# Reshaping a minibinder for a RING-type E3 ubiquitin transferase

The target was a RING-type E3 ubiquitin transferase from Camelineae, or possibly one domain of it.

Target sequence: MNTTKVELHIKSSNKLSTSPELNSVLVVVQTRLEEISVNQTTGQYQTLRSTRFTTSFVDTINLHSSSVHDIRSLLDNRRSANYHGLSDRLAPEISAAAINLGFGRNGFTLTLEVKVTYQTVSYTSNEEKYLRMVLLGRIKSDELKSSNMETESCSICLENLSGPMKPSDFMTRMTCSHVFHYRCLLEWLKRKNTCPLCRTVLYDP

Starting design: MKISEEEFKFKEDIALLQLLKLLSNSNLSEESKREAEEEFEELFEQAKKNGKVDLNEALKAIRKIVEEKKK

Here is the predicted structure of the unmutated complex.
Amino acid sequence: MNTTKVELHIKSSNKLSTSPELNSVLVVVQTRLEEISVNQTTGQYQTLRSTRFTTSFVDTINLHSSSVHDIRSLLDNRRSANYHGLSDRLAPEISAAAINLGFGRNGFTLTLEVKVTYQTVSYTSNEEKYLRMVLLGRIKSDELKSSNMETESCSICLENLSGPMKPSDFMTRMTCSHVFHYRCLLEWLKRKNTCPLCRTVLYDP
Amino acid sequence: MKISEEEFKFKEDIALLQLLKLLSNSNLSEESKREAEEEFEELFEQAKKNGKVDLNEALKAIRKIVEEKKK
Repeated sequence: MNTTKVELHIKSSNKLSTSPELNSVLVVVQTRLEEISVNQTTGQYQTLRSTRFTTSFVDTINLHSSSVHDIRSLLDNRRSANYHGLSDRLAPEISAAAINLGFGRNGFTLTLEVKVTYQTVSYTSNEEKYLRMVLLGRIKSDELKSSNMETESCSICLENLSGPMKPSDFMTRMTCSHVFHYRCLLEWLKRKNTCPLCRTVLYDP
Repeated sequence: MKISEEEFKFKEDIALLQLLKLLSNSNLSEESKREAEEEFEELFEQAKKNGKVDLNEALKAIRKIVEEKKK
């Protein structure tokens, strides 16, 4: 069963302004995706892959209140940016920073760099191990042309790797570099944890 | 606003993994499995045209595709 978790890291910086009525907040939100595997026996976490951070939005806000409630409401009502799921964490940070900078007496610019990681969490099983391996090694038909594999055969079914395929069909390359039809390899891996051609161990049960 | 190629591939991979897991644990015929895979491809081609993917909604749609083939 997969679950989605959200991890936030907030880094702030500030500088005072010569315009005492100007209290601005620059918010830069960057997001990435992560895939996390949890060993059911040990509870041990492992990050399987992550995307790079990309900018989701940049927003500039003028504060008229330092209260957490007013700031949360302001963020939730922004049309220029989607703060869904973020305002409860950002509003207290903005409020505290604004108070410390002298809201009402000093002008300032507050910059928030917000990094959001959306984590998909799964629990490891033998099936998950080989399904993931097969999926991550996939080669689509247009990639097959560039790799000069159009005349090769799948050693499991003995049919041409480049035969007629539906969009969801693919070949898959294992860590040993041998290539098979994914359906053929999936059926093999239910019974054997080794490559059909070279017997290299592909996953540990 | 517009989903990056990297983010799209990431979400597509996770969704496809879920589909393959559900089909592998089913008693569906090979024909029904192929039909479900075709519906998956259509789902993600439409998402690509829309420029966004909600992973949780995609996972729900995949479970629905497989459940309807069991009827």

The binder had three helices. Along the first, Phe10 lay against target Leu33, Glu34, Glu35, Arg49 and Thr51, Asp13 paired with target Arg49 and Arg138, and Leu16 and Leu17 met target Leu135 and Leu131, respectively. The second helix faced target Lys166, Tyr182 and Arg183, while the third touched target Thr4.

All structures and outcomes here reflect a prediction model's view of the interface, not laboratory measurements. Each variant was built on and compared with the best design so far, called the template.

## 1. Asp13Met

Per the model, binding after Asp13Met moved sharply downward relative to the template. The aspartate had formed salt bridges with target Arg49 and Arg138, and the variant could not be placed reliably. Neutral methionine probably left those positive charges without a partner. Asp13 stayed.

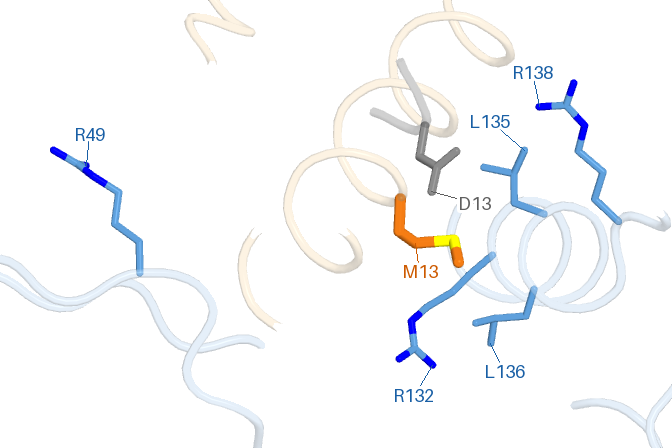
Asp13Met, with the old side chain in gray, the new one in orange, and target residues including Arg49, Leu135 and Arg138 in blue. The close-ups each come from a single predicted structure, whose polar contacts are dashed; the text goes by what most predictions agree on, which may be fewer bonds.

## 2. Arg34Asp

With Arg34Asp, predicted binding improved over the template. On helix 2, the arginine had sat close to the similarly charged target Arg183, whereas aspartate formed salt bridges with target Arg183 and Lys166. Turning repulsion into attraction apparently outweighed the loss of binder Glu38's bridge to that lysine. The mutation was kept.

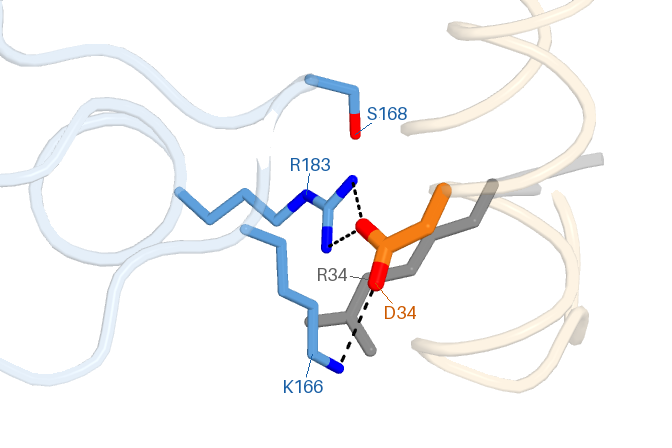
Arg34Asp beside target Lys166, Ser168 and Arg183.

## 3. Leu16Met/Asn25Arg

Leu16Met/Asn25Arg improved predicted affinity for the target. Position 16 rested on target Leu135 before and after, while position 25 exchanged a hydrogen bond to target Glu127 for a salt bridge and packing. The charge pair plausibly helped, but neither helix 1 mutation was tested alone. Both were carried forward.

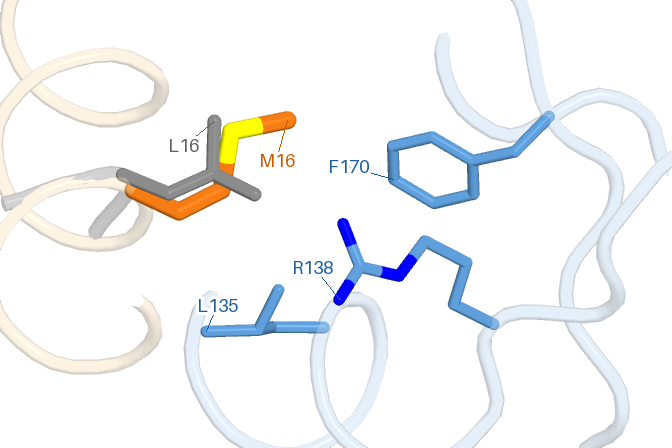
Leu16Met beside target Leu135, Arg138 and Phe170.

## 4. Glu41Asp

Modelled binding after Glu41Asp fell far below the template's. The helix 2 glutamate had leaned on target Ser168, and the variant had no dependable pose. That contact does not explain so large a loss from shortening a side chain while keeping its charge. The template stood.

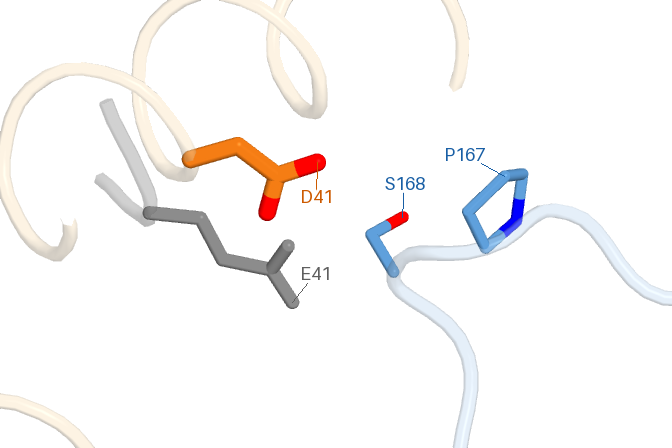
Glu41Asp laid onto the earlier design's pose, near target Pro167 and Ser168.

## 5. Leu20Ile/Asn56Asp

With Leu20Ile/Asn56Asp, computed binding surpassed the template's. Ile20 on helix 1 kept leucine's contact with target Tyr182 and also reached Leu131. On helix 3, Asn56 no longer had a steady partner, and aspartate only grazed target Thr4. Better hydrophobic packing may have contributed, though the effects were not separated. Both mutations were kept.

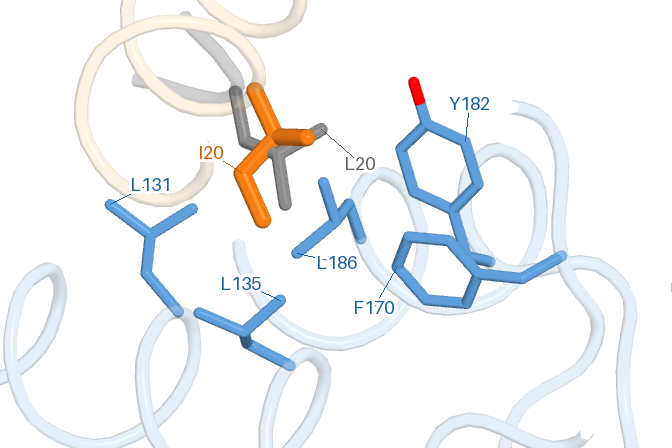
Leu20Ile among target Leu131, Leu135, Phe170, Tyr182 and Leu186.

## 6. Met1Gly/Leu55Ile

Met1Gly/Leu55Ile greatly weakened expected affinity. Binder Met1 had made no lasting contact, and Leu55 on helix 3 had only brushed target Thr120, so the contacts do not explain why the variant's placement became uncertain. Neither mutation was kept.

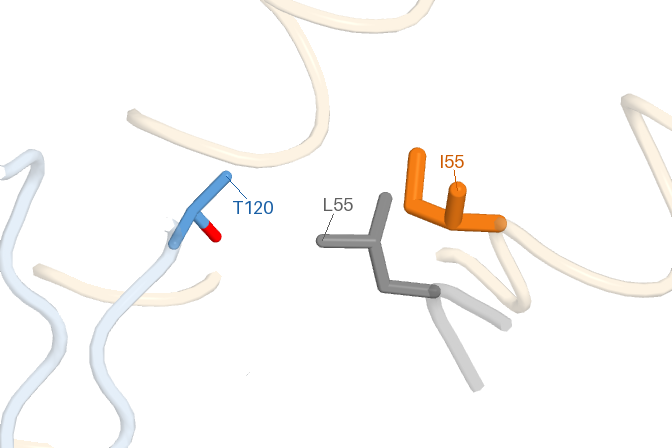
Leu55Ile laid onto the earlier design's pose, near target Thr120.

## 7. Ile20Met

Per the model, binding after Ile20Met moved upward from the template. Isoleucine had touched target Leu131 and Tyr182; methionine added Val134, Leu135, Phe170 and Leu186. Its longer, flexible, unbranched side chain probably fitted this hydrophobic patch more fully. This variant became the template.

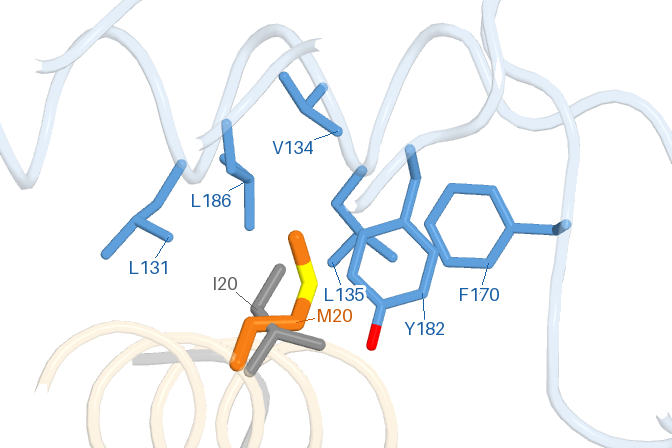
Ile20Met among target Leu131, Val134, Leu135, Phe170, Tyr182 and Leu186.

## 8. Phe10Thr/Leu17Asp

With Phe10Thr/Leu17Asp, predicted binding deteriorated severely versus the template. Phe10 had covered the target strands around Leu33 and Arg49, and Leu17 had lain against target Leu131, Arg132 and Leu135. No reliable pose emerged. Losing the ring, putting a charge against leucines, or both could have been responsible. The pair was dropped.

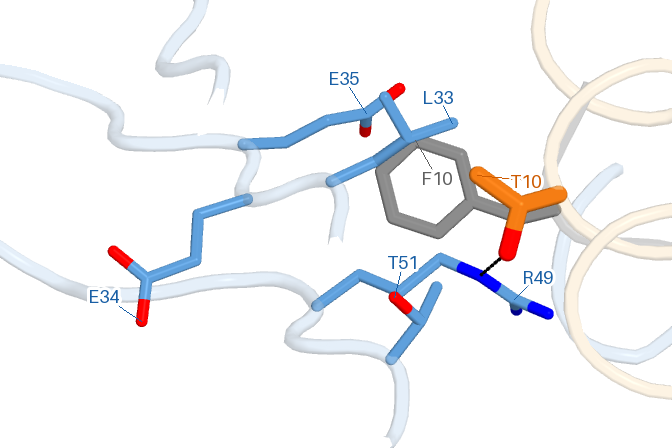
Phe10Thr beside target Leu33, Glu34, Glu35, Arg49 and Thr51.

## 9. Glu7Asp/Met16Ala/Lys21Arg/Arg25Glu

Glu7Asp/Met16Ala/Lys21Arg/Arg25Glu sharply reduced modelled affinity and left the pose uncertain. In the template, Glu7 had touched target Leu33, Met16 had met target Leu135 and Phe170, and Lys21 and Arg25 had paired with target Glu128 and Glu127, respectively. Alanine probably gave up packing and Glu25 may have been repelled, but no single cause was isolated. All were discarded.

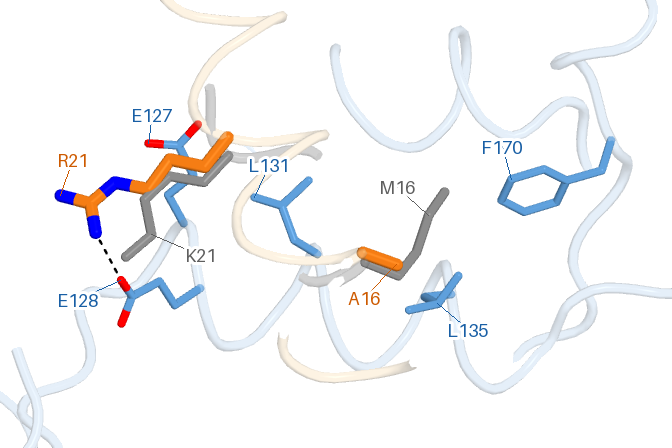
Lys21Arg and Met16Ala with target Glu127, Glu128, Leu131, Leu135 and Phe170.

## 10. Asp13Ser/Lys33Ala

Computed binding after Asp13Ser/Lys33Ala dropped steeply relative to the template, with no trustworthy placement. Asp13 had bridged to target Arg49, and Lys33 on helix 2 had rested against target Arg183. As in variant 1, removing the charge at 13 may have hurt, although Lys33Ala could also have contributed. Neither was retained.

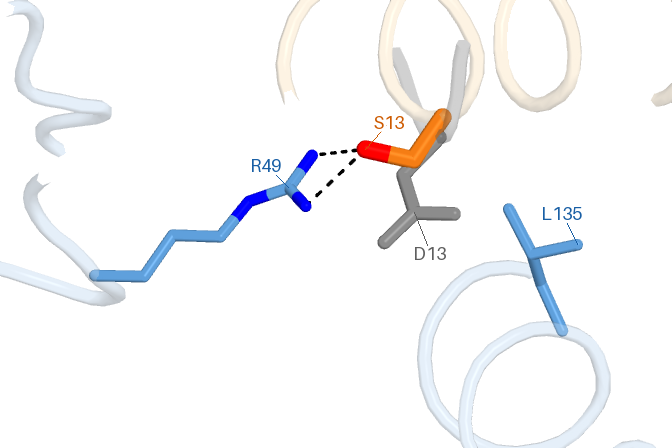
Asp13Ser beside target Arg49 and Leu135.

## 11. Phe10Trp/Lys21Gln/Ser24Glu/Arg25Asn

With Phe10Trp/Lys21Gln/Ser24Glu/Arg25Asn, expected binding was far poorer than the template's, and the pose was unresolved. Neutral residues at 21 and 25 could not preserve the salt bridges to target Glu128 and Glu127. Tryptophan may also have crowded the Phe10 site, and Ser24 had been hydrogen-bonded to target Lys190. These possible causes were not separated, and the template remained.

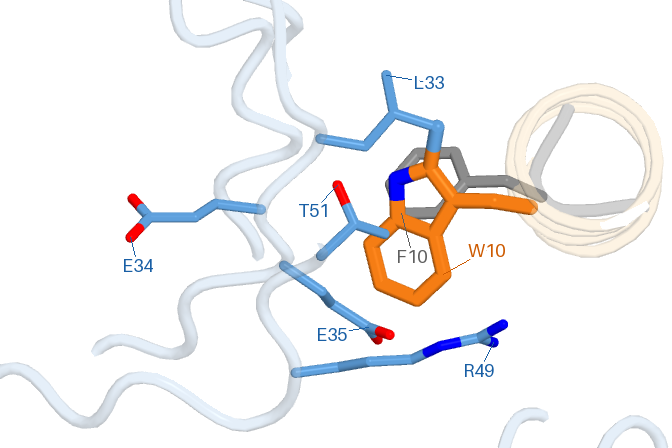
Phe10Trp beside target Leu33, Glu34, Glu35, Arg49 and Thr51.

## 12. Glu7Gln/Lys9Glu/Ile14Leu/Glu41Asp

Glu7Gln/Lys9Glu/Ile14Leu/Glu41Asp strengthened predicted affinity. Gln7, whose amide can both donate and accept hydrogen bonds, kept the contact with target Leu33 and bonded to Thr31 and Thr54. Position 9 went from no steady partner to grazing target Arg49, and Leu14 met target Glu35 and Thr120 as isoleucine had. Asp41 added packing against target Pro167 and hydrogen bonds to Ser168.

All were carried forward, with none individually credited. Glu41Asp alone had fared very badly in variant 4, so its effect seemed to depend on the surrounding sequence.

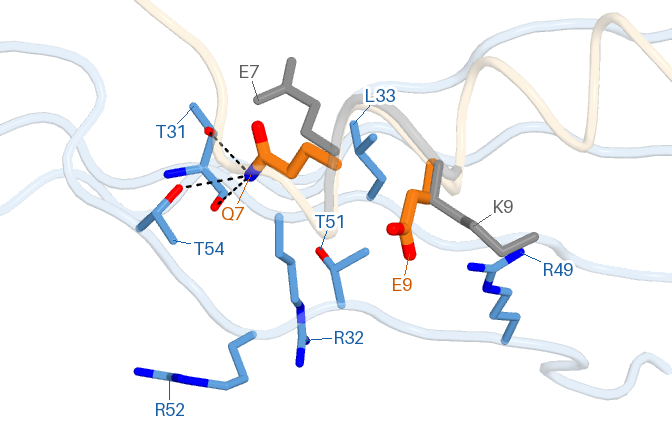
Glu7Gln and Lys9Glu with target residues including Thr31, Leu33, Arg49 and Thr54.

## 13. Leu59Phe

Per the model, binding after Leu59Phe moved neither clearly up nor down. The helix 3 leucine had no stable target contact, and phenylalanine merely skimmed target Asn2, while binder Met16 lost touch with target Phe170. Position 59 was probably too peripheral to matter much. Leucine stayed.

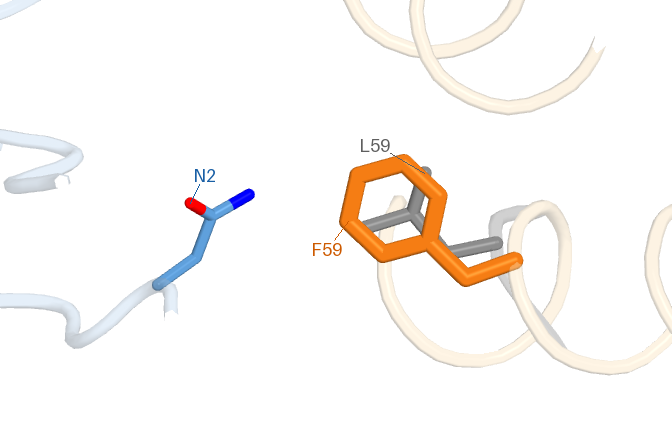
Leu59Phe near target Asn2.

## 14. Met1Ile/Asp13Leu/Glu30Gln/Phe40Tyr

With Met1Ile/Asp13Leu/Glu30Gln/Phe40Tyr, modelled binding deteriorated greatly versus the template. Leu13 lay against target Arg49, Leu135 and Leu136 but lost aspartate's salt bridges to Arg49 and Arg138. Position 30 lost its bridge to target Arg183, position 40 left target Ser168, and position 1 still only brushed target Ser56. Binder Met16 also lost packing. Missing charge pairs were a plausible cause, though not an isolated one. The set was dropped.

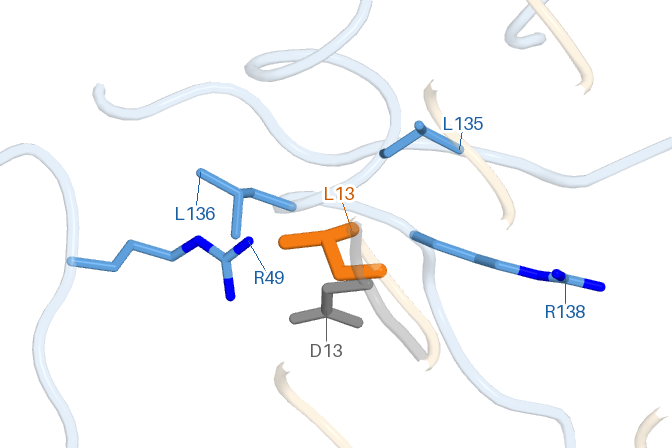
Asp13Leu beside target Arg49, Leu135, Leu136 and Arg138.

## 15. Arg25Glu/Glu37Asn

Arg25Glu/Glu37Asn severely weakened computed affinity. At position 25, a salt bridge to target Glu127 became a meeting of like charges. On helix 2, Glu37 had bridged to target Lys166 and Arg183 and hydrogen-bonded to Ser168 and Tyr182, whereas asparagine only rested against Ser168. Either disruption could have been costly, and neither mutation was kept.

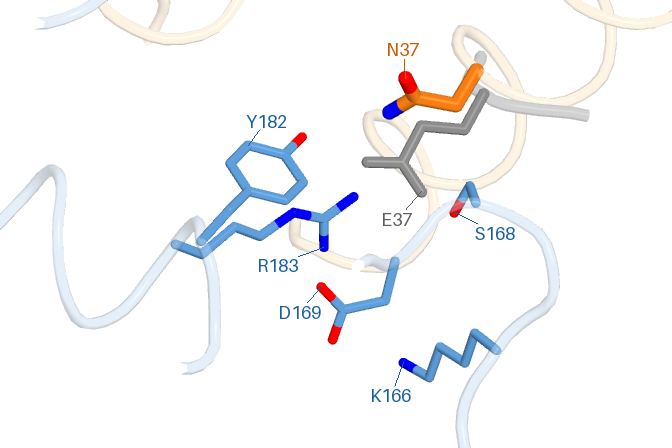
Glu37Asn among target Lys166, Ser168, Asp169, Tyr182 and Arg183.

## 16. Met20Leu/Lys21Met

Predicted binding after Met20Leu/Lys21Met moved far below the template's, without a convincing pose. Branched leucine probably covered less of the hydrophobic patch than Met20 had, and methionine at 21 could not replace lysine's salt bridge to target Glu128. Their shares of the loss were unknown, and both were discarded.

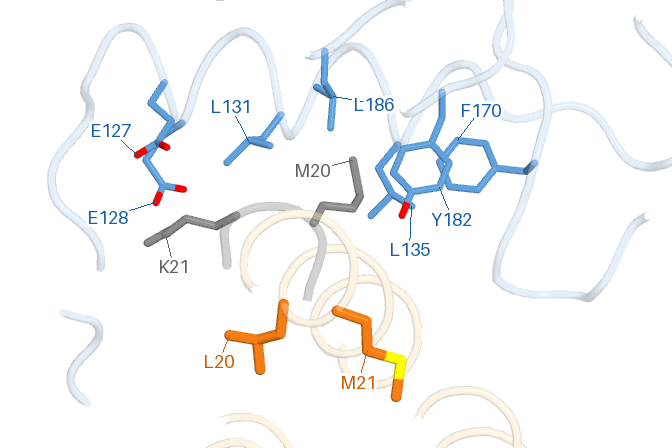
Met20Leu and Lys21Met laid onto the earlier design's pose, with target residues including Glu128, Leu131, Phe170 and Tyr182.

## The final design and what the target wants

The best design was variant 12, predicted to bind far better than the start and with a confidently modelled interface. It carried Glu7Gln/Lys9Glu/Ile14Leu/Leu16Met/Leu20Met/Asn25Arg/Arg34Asp/Glu41Asp/Asn56Asp.

Final sequence: MKISEEQFEFKEDLAMLQLMKLLSRSNLSEESKDEAEEEFDELFEQAKKNGKVDLDEALKAIRKIVEEKKK

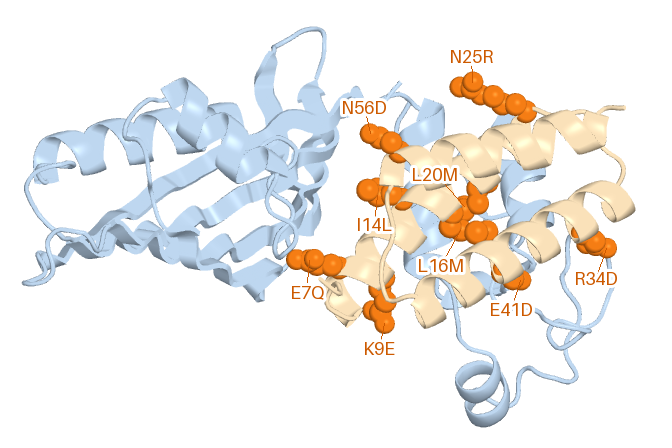
The final complex, with the target in pale blue, the binder in pale orange, and side chains that differ from the start as orange spheres.

The predictions favored a hydrophobic stripe along binder helix 1: Phe10 against the target strands, Met16 and Leu17 around target Leu135, and flexible Met20 in the patch lined by target Leu131, Phe170 and Tyr182. Polar partners accompanied it, with Gln7 at target Thr31 and Thr54, Asp13 at target Arg49 and Arg138, and positive side chains at 21 and 25 facing target Glu128 and Glu127. On helix 2, they favored acids at 30, 34 and 37 facing the basic patch of target Lys166 and Arg183. Single mutations gave the clearest support to Asp13, Met20 and Asp34; the other preferences rested on contacts and combined mutations.

The predictions argued against neutralizing position 13 or placing like charges opposite target Glu127 or Arg183. More tentatively, they disfavored resizing Phe10 and shrinking or charging the hydrophobic stripe.